# Nanobody mutations against cyanophage Pam3 gp18

The target is the cyanophage baseplate Pam3 plug gp18 domain-containing protein.

Target sequence: MIMQQIPVTQSPHQEQTFEFNGTKIRLTLRFNSVGRFWAMDVFELVNQKQICTGQALACGVPLLVRSTQPYFFFLEDESGAELDPMEISDLGTRCFLYIGEKSS

Starting nanobody, numbered sequentially: ELQLVESGGGLVQAGGSLTVSCAASGRTISRAPLGWSRQAPGKERELVAVIFKRGYTMYADTVKGRFTISRDNAKNTLYLQMNSLKPEDTAMYYCAAAELGRTLTQYWGQGTQVTVSG

Predicted complex (target, then binder):
């Protein structure tokens, strides 16, 4: 099983580019202070394709698993309570982000 | 340190069934994403099935509907029930675990051979 940790911070708007399994991805993370959730945008650089916009982060479930993309995202709640990140401070401290290979 | 040991492989006729097991020791695997991969001679290793905590599963299209991944947390053991086996399912089957948290650590077993004749 191939997984990769995506380093994240508590900055309420953060963006990074990385490569996973041959795909160059731009990941944007935003905290929505009104709704109290973290959201992600996923963009593929080579294909110039927006994969998702405003995908809410939830812990303990594979994200984008129903997309056509060969990867998924997973947010781990280290406390084990499976609590979604509702505060800015939750990301990168209690909640850790991963990308993984889908079964094709 | 977490160690993974596969067992239950063997020779089975096409159309038959087999269950392979992966016993974990050194730590509980109740929270880790767990998976089965396989590698046939001359081919790349492919991901077969994954089980997440909370019961979410993923399967390769080639095995969907025939294979079932499950875990028994009390026995610290992962299973793959394989039904309607085909000669193309012949491979070395590997157990894997991903420990998630502040860091990522990944573990693999040594594998168990499944051979489907006919």

All structures and binding changes here are computed predictions, and none has been checked by experiment.

## Mutant 1

Binder Arg54 lies against target Gly60 and Val61 and hydrogen-bonds to the Cys59 backbone. What does p.Arg54Asn do?

Result: A large predicted loss, so the starting nanobody remains the reference. Asn54 only grazes the target loop, the pose shifts, and binder Lys53 loses its salt bridge to target Glu76. Asparagine may be too short here.

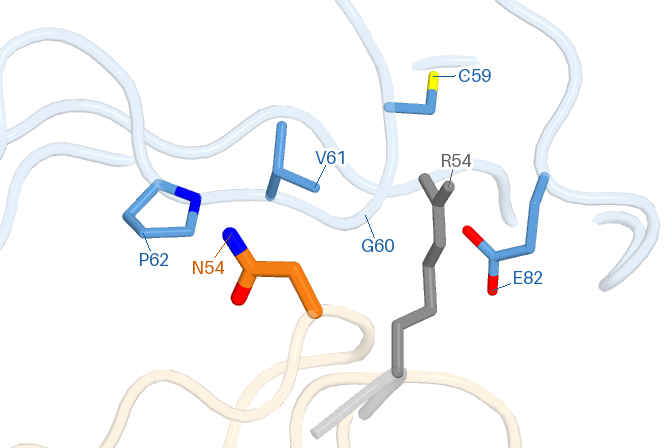
p.Arg54Asn, with the old side chain gray, the new one orange, and target residues including Cys59, Gly60 and Val61 blue. Dashes in these pictures mark polar contacts in a single prediction; the text counts only contacts that most of the models share.

## Mutant 2

Binder Pro33 rests on target Met1, while binder Thr103 skims target Gln5 and Tyr98. How do p.Pro33Ile and p.Thr103Tyr fare?

Result: The pair brings a predicted gain and joins the reference. Ile33 reaches target Met1, Met3 and Phe74, while Tyr103 makes little contact. Fuller hydrophobic packing is a plausible cause, though neither mutation is tested alone.

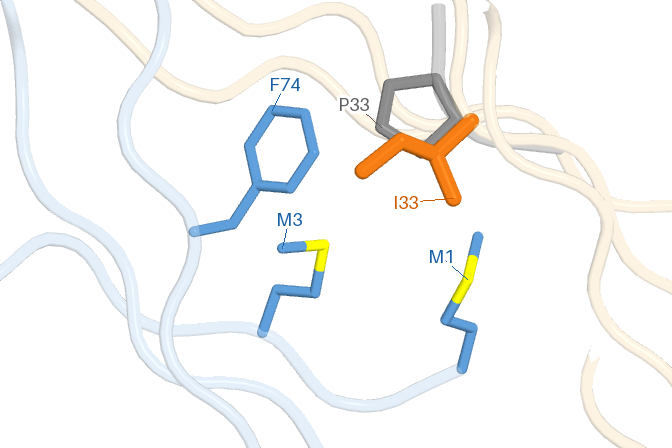
p.Pro33Ile beside target Met1, Met3 and Phe74.

## Mutant 3

What happens when p.Leu104Arg replaces the CDR3 leucine lying against target Met3 and Tyr98?

Result: The predicted loss is large. Arg104 keeps only target Tyr98, and binder Arg102 loses its backbone hydrogen bond to target Gln5. A charge probably suits this hydrophobic patch poorly.

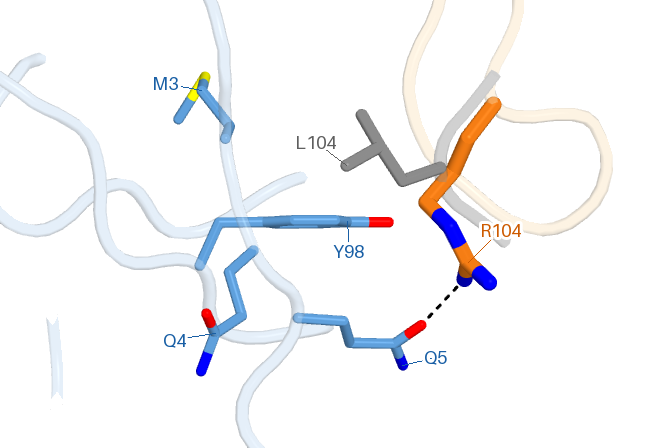
p.Leu104Arg with target Met3, Gln4, Gln5 and Tyr98.

## Mutant 4

Binder Gly35 and Tyr59 brush target Met1 and Ser103, respectively, and binder Arg102 contacts target Gln5 and Phe96. What follows from p.Gly35Met, p.Tyr59Ser and p.Arg102Leu?

Result: A large loss is predicted. Met35 meets target Met1, but Ser59 and Leu102 have no lasting contacts. Losing the Arg102 interactions may contribute, although the mutations cannot be separated.

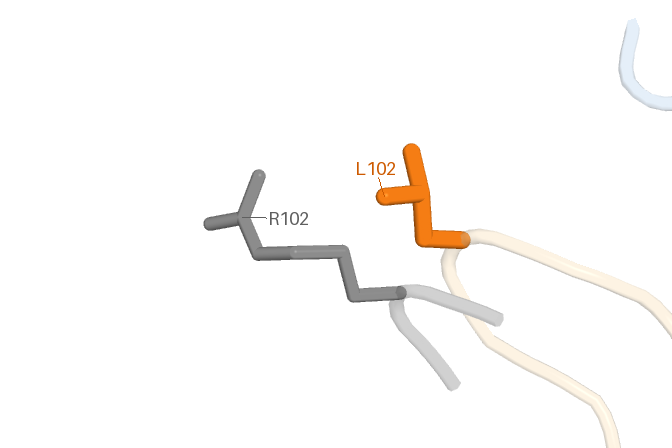
p.Arg102Leu, with the old binder laid onto the new pose and no target residue near enough to draw.

## Mutant 5

Binder Arg54 touches target Cys59, Gly60, Val61 and Glu82, and the backbone of binder Gly101 bonds to target Tyr98. What about p.Arg54Tyr with p.Gly101Ser?

Result: Predicted binding is about level, and the reference stays. Tyr54 lies on target Gly60 and hydrogen-bonds to Glu82, perhaps replacing what arginine supplies. Ser101 preserves the backbone bond.

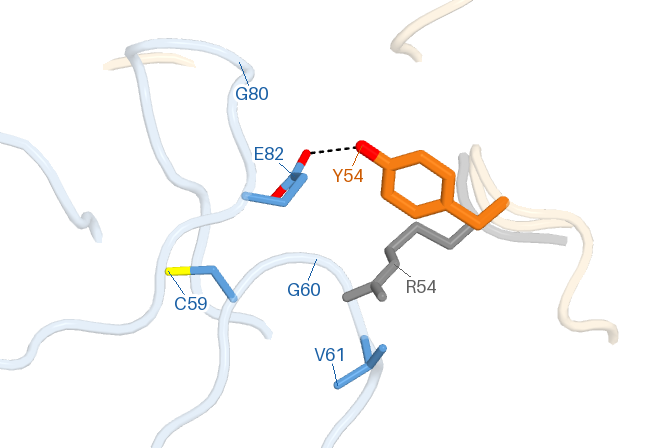
p.Arg54Tyr near target Cys59, Gly60, Val61 and Glu82.

## Mutant 6

Binder Arg54 sits at the target's Gly60 loop, Tyr56 covers target Pro62 and Val65, and Gln106 skims the target's N-terminus. How do p.Arg54Trp, p.Tyr56Trp and p.Gln106Ser perform?

Result: They give a large predicted loss. Both tryptophans meet target Pro62, but Ser106 holds nothing, and binder Ile33, Leu47 and Val50 leave target Met1. The bulky rings may change how the nanobody sits.

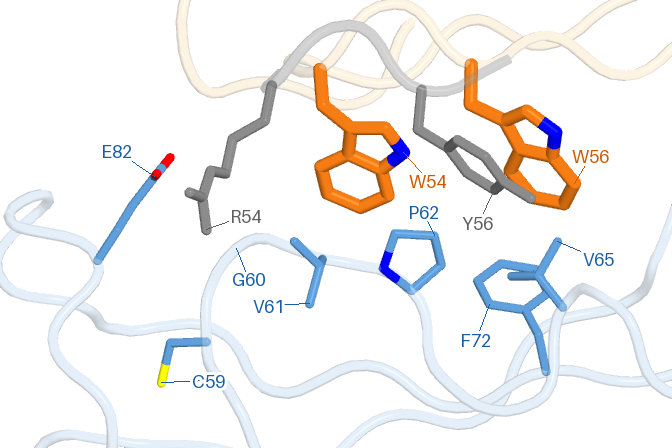
p.Arg54Trp and p.Tyr56Trp with target Gly60, Pro62, Val65 and Phe72.

## Mutant 7

Binder Lys53 forms salt bridges with target Glu76 and Glu82, and binder Leu100 nestles among target Met3, Phe74, Glu76 and Tyr98. What do p.Lys53Tyr and p.Leu100His do?

Result: A large predicted loss, with no reliable placement of the nanobody. Removing a positive charge while making a hydrophobic contact more polar could undermine the interface.

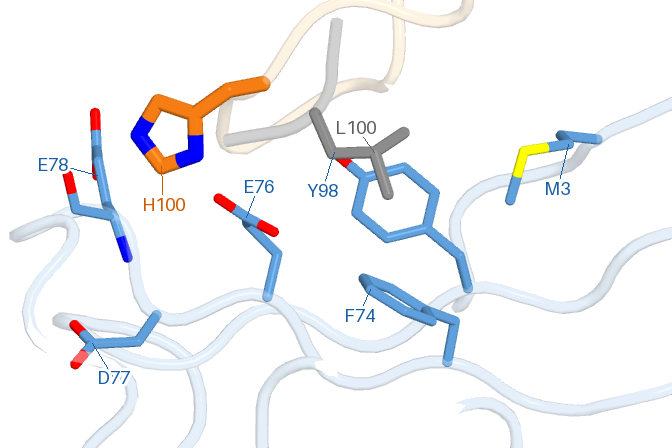
p.Leu100His, laid onto the earlier design's pose, with target Met3, Phe74, Glu76 and Tyr98.

## Mutant 8

Binder Arg54 contacts the target's Gly60 loop, Arg102 its Gln5 and Phe96, and Leu104 its Met3 and Tyr98. What comes of p.Arg54Tyr, p.Arg102Met and p.Leu104Glu?

Result: The predicted loss is large and the pose uncertain. Since Tyr54 is tolerated in mutant 5, the CDR3 mutations are the likelier cause.

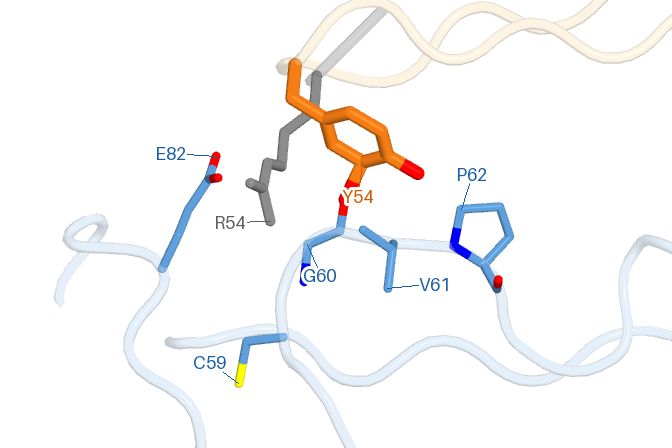
p.Arg54Tyr with target Cys59, Gly60, Val61, Pro62 and Glu82.

## Mutant 9

Binder Ala97 grazes target Met1, and binder Leu104 rests on target Met3 and Tyr98. What is the effect of p.Ala97Asp and p.Leu104Asp?

Result: A large loss is predicted, and no dependable pose emerges. Every mutant with a charge at position 104 fares badly, suggesting that this site needs a nonpolar residue, though Asp97 may also hurt.

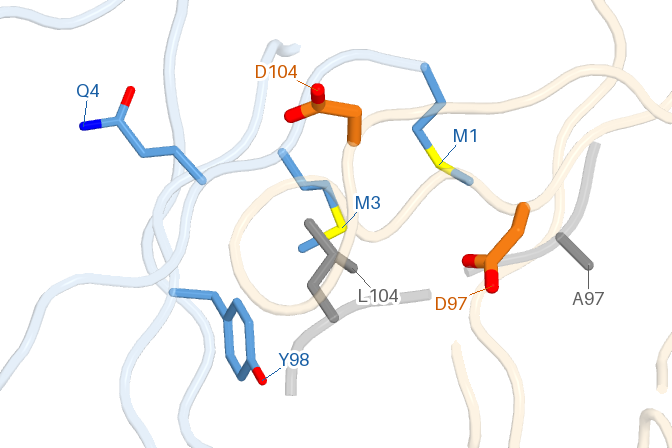
p.Leu104Asp and p.Ala97Asp, laid onto the earlier design's pose, with target Met1, Met3, Gln4 and Tyr98.

## Mutant 10

Binder Lys53 pairs with target Glu76 and Glu82. How does p.Lys53Arg compare?

Result: It yields a predicted gain and enters the reference. Arg53 keeps the same salt bridges, while binder Arg54 lets go of target Cys59 and Gly60. Arginine's broad charged group may span the glutamates better than lysine's amine.

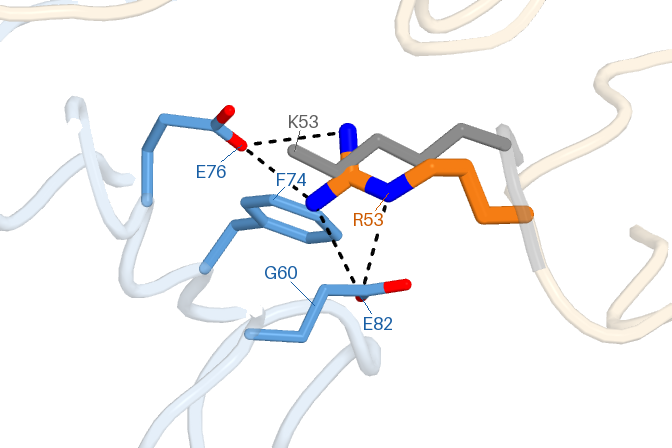
p.Lys53Arg with target Phe74, Glu76 and Glu82.

## Mutant 11

Binder Arg31 engages target Glu76, Asp77 and Gly80, Tyr56 covers target Val61 and Pro62, and Leu100 occupies the patch around target Phe74. What do p.Arg31Tyr, p.Tyr56Leu and p.Leu100Tyr bring?

Result: A large predicted loss, without a trustworthy pose. A missing salt bridge at position 31 and crowding at 100 are possible reasons.

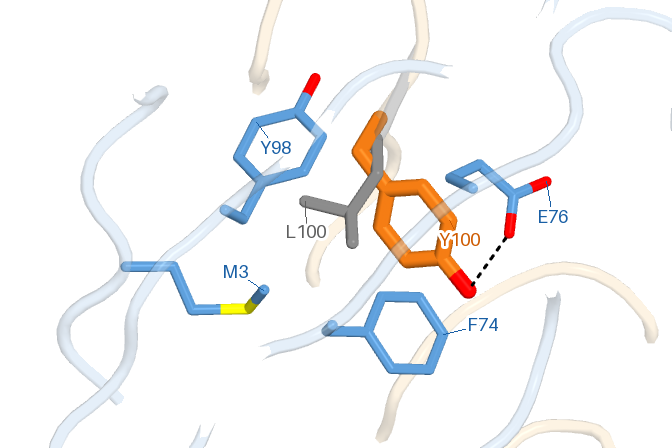
p.Leu100Tyr among target Met3, Phe74, Glu76 and Tyr98.

## Mutant 12

Binder Leu34 skims target Met1, Met58 lies on target Val65, Phe72 and Lys102, and Gly101 bonds to target Tyr98. How do p.Leu34Ile, p.Met58Glu and p.Gly101Asn fare?

Result: Essentially no change is predicted, and none is kept. Glu58 gives up target Phe72 but hydrogen-bonds to target Ser103, perhaps an even trade. Ile34 and Asn101 retain their predecessors' contacts.

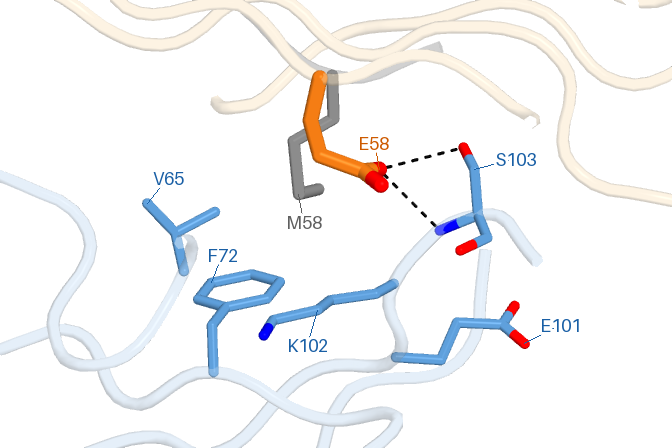
p.Met58Glu with target Val65, Phe72, Lys102 and Ser103.

## Mutant 13

Binder Arg54 now rests on target Val61, and binder Thr105 has no stable contact. What happens with p.Arg54Lys and p.Thr105Lys?

Result: Predicted binding holds about steady, so the reference stands. Lys54 only brushes the target and Lys105 stays free. Position 54 apparently has little to lose in this background.

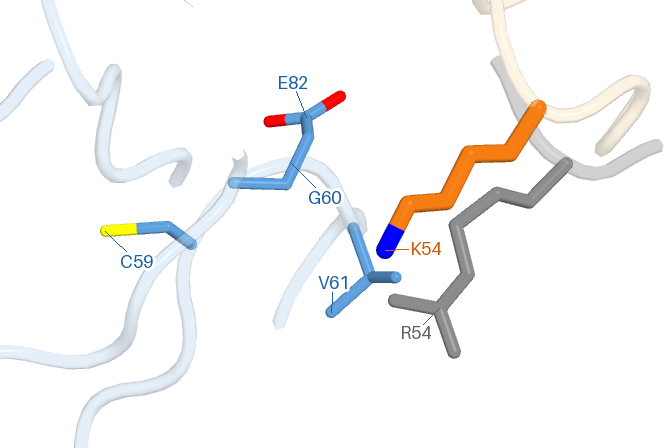
p.Arg54Lys near target Cys59, Gly60, Val61 and Glu82.

## Mutant 14

Binder Ile33 touches target Met1, Met3 and Phe74. What does p.Ile33Val do?

Result: It causes a predicted loss. Val33 reaches only target Met1, suggesting that isoleucine's extra carbon matters for contact with Met3 and Phe74.

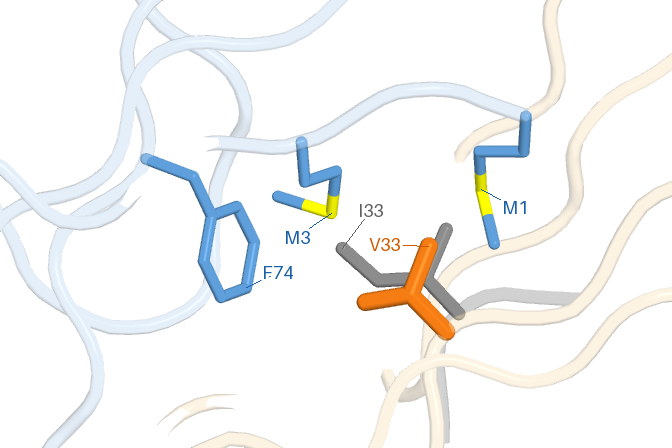
p.Ile33Val beside target Met1, Met3 and Phe74.

## Mutant 15

Binder Arg31 and Arg53 both form salt bridges with target Glu76, and Arg53 also pairs with target Glu82. What follows from p.Arg31Leu and p.Arg53Tyr?

Result: A loss is predicted. Leu31 disengages, while Tyr53 lies against target Phe74, Glu76 and Glu82 and hydrogen-bonds to Glu76. Neutral contacts seem not to replace charge pairing at this acidic patch.

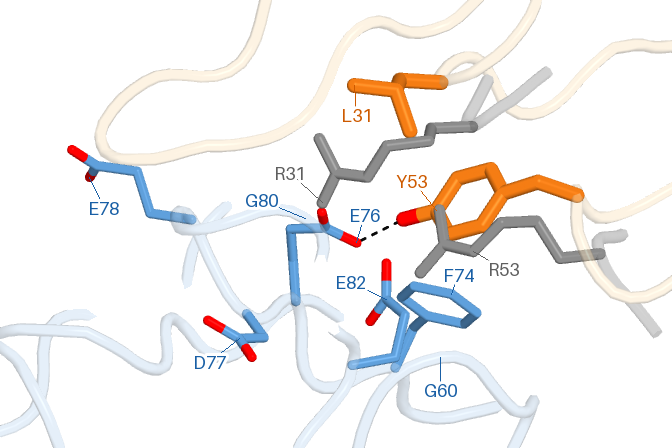
p.Arg53Tyr and p.Arg31Leu with target Phe74, Glu76, Asp77 and Glu82.

## Mutant 16

Binder Arg54 touches target Val61, Met58 covers target Val65, Phe72 and Lys102, and Ala96 grazes target Met1. What about p.Arg54Lys, p.Met58Ile and p.Ala96Trp?

Result: With a predicted gain, all three join the reference. Lys54 forms a salt bridge with target Glu82, Ile58 keeps methionine's partners, and Trp96 meets target Ile2. The backbone of binder Leu47 also bonds to target Ser104. These additions may outweigh binder Ile33 leaving target Met1, but no single mutation can be credited.

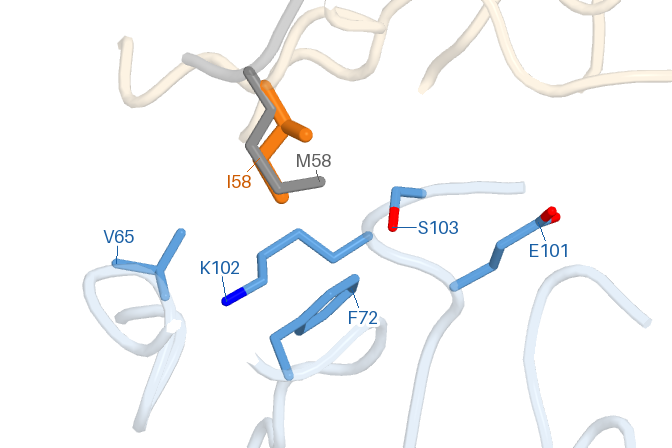
p.Met58Ile with target Val65, Phe72 and Lys102.

## Mutant 17

Binder Arg53 pairs with target Glu76 and Glu82, Lys54 with target Glu82, and the Tyr103 backbone bonds to target Tyr98. How do p.Arg53Lys, p.Lys54Arg and p.Tyr103Thr compare?

Result: They produce a predicted loss. Lys53 bridges only to target Glu76, while Arg54 and Thr103 preserve the bonds at their positions. Weaker pairing at 53 would fit mutant 10, though it is not isolated here.

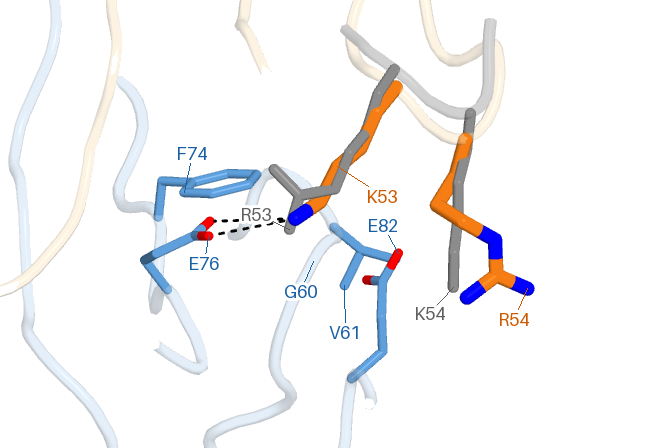
p.Lys54Arg and p.Arg53Lys with target Phe74, Glu76 and Glu82.

## Mutant 18

Binder Arg53 and Lys54 face the same target glutamates, and binder Trp96 rests on target Ile2. What do p.Arg53Lys, p.Lys54Arg and p.Trp96Ala do?

Result: The outcome is a predicted loss. Lys53 keeps its salt bridges, but Arg54 trades its own for contacts including target Cys59 and Gly60. Ala96 and binder Trp108 lose target Ile2, and renewed packing around target Met1 apparently fails to offset the combined changes.

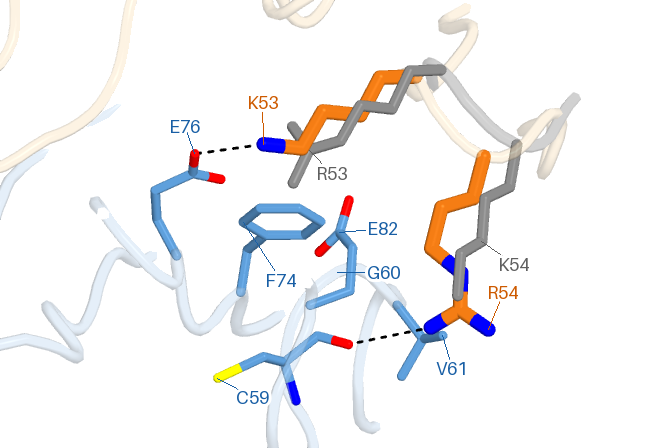
p.Lys54Arg and p.Arg53Lys with target Cys59, Gly60, Glu76 and Glu82.

## Which design is best overall?

Mutant 16 is, with a large predicted gain over the start. It carries p.Pro33Ile, p.Lys53Arg, p.Arg54Lys, p.Met58Ile, p.Ala96Trp and p.Thr103Tyr, and its interface is modelled with confidence.

Final sequence: ELQLVESGGGLVQAGGSLTVSCAASGRTISRAILGWSRQAPGKERELVAVIFRKGYTIYADTVKGRFTISRDNAKNTLYLQMNSLKPEDTAMYYCWAAELGRYLTQYWGQGTQVTVSG

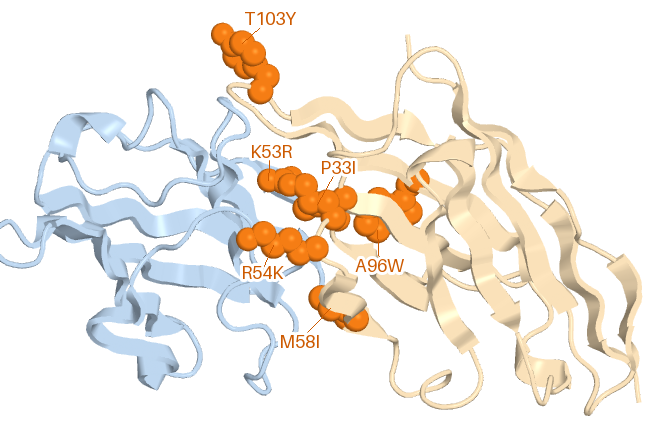
The final complex, with the target pale blue, the binder pale orange, and side chains that differ from the start as orange spheres.

## What does this target want from a binder?

The predictions favor aliphatic side chains on the patch formed by target Met3, Phe74 and Tyr98, supplied by binder Ile33, Leu100 and Leu104. Opposite target Glu76 and Glu82 they favor positive charge, with arginine at binder positions 31 and 53. Position 54 accepts arginine, lysine or tyrosine.

In the best model, binder Phe52, Tyr56 and Ile58 cover the nonpolar surface around target Pro62, Val65 and Phe72, while binder Trp96 and Trp108 meet target Ile2. Binder residues 101 to 103 hydrogen-bond through their backbone, and 101 tolerates serine or asparagine.

The predictions argue against charge at binder position 104, valine at 33 and asparagine at 54. Replacing Arg31, Leu100 or Arg102, or placing tryptophan at both 54 and 56, also looks unfavorable, though that evidence comes only from combined mutations.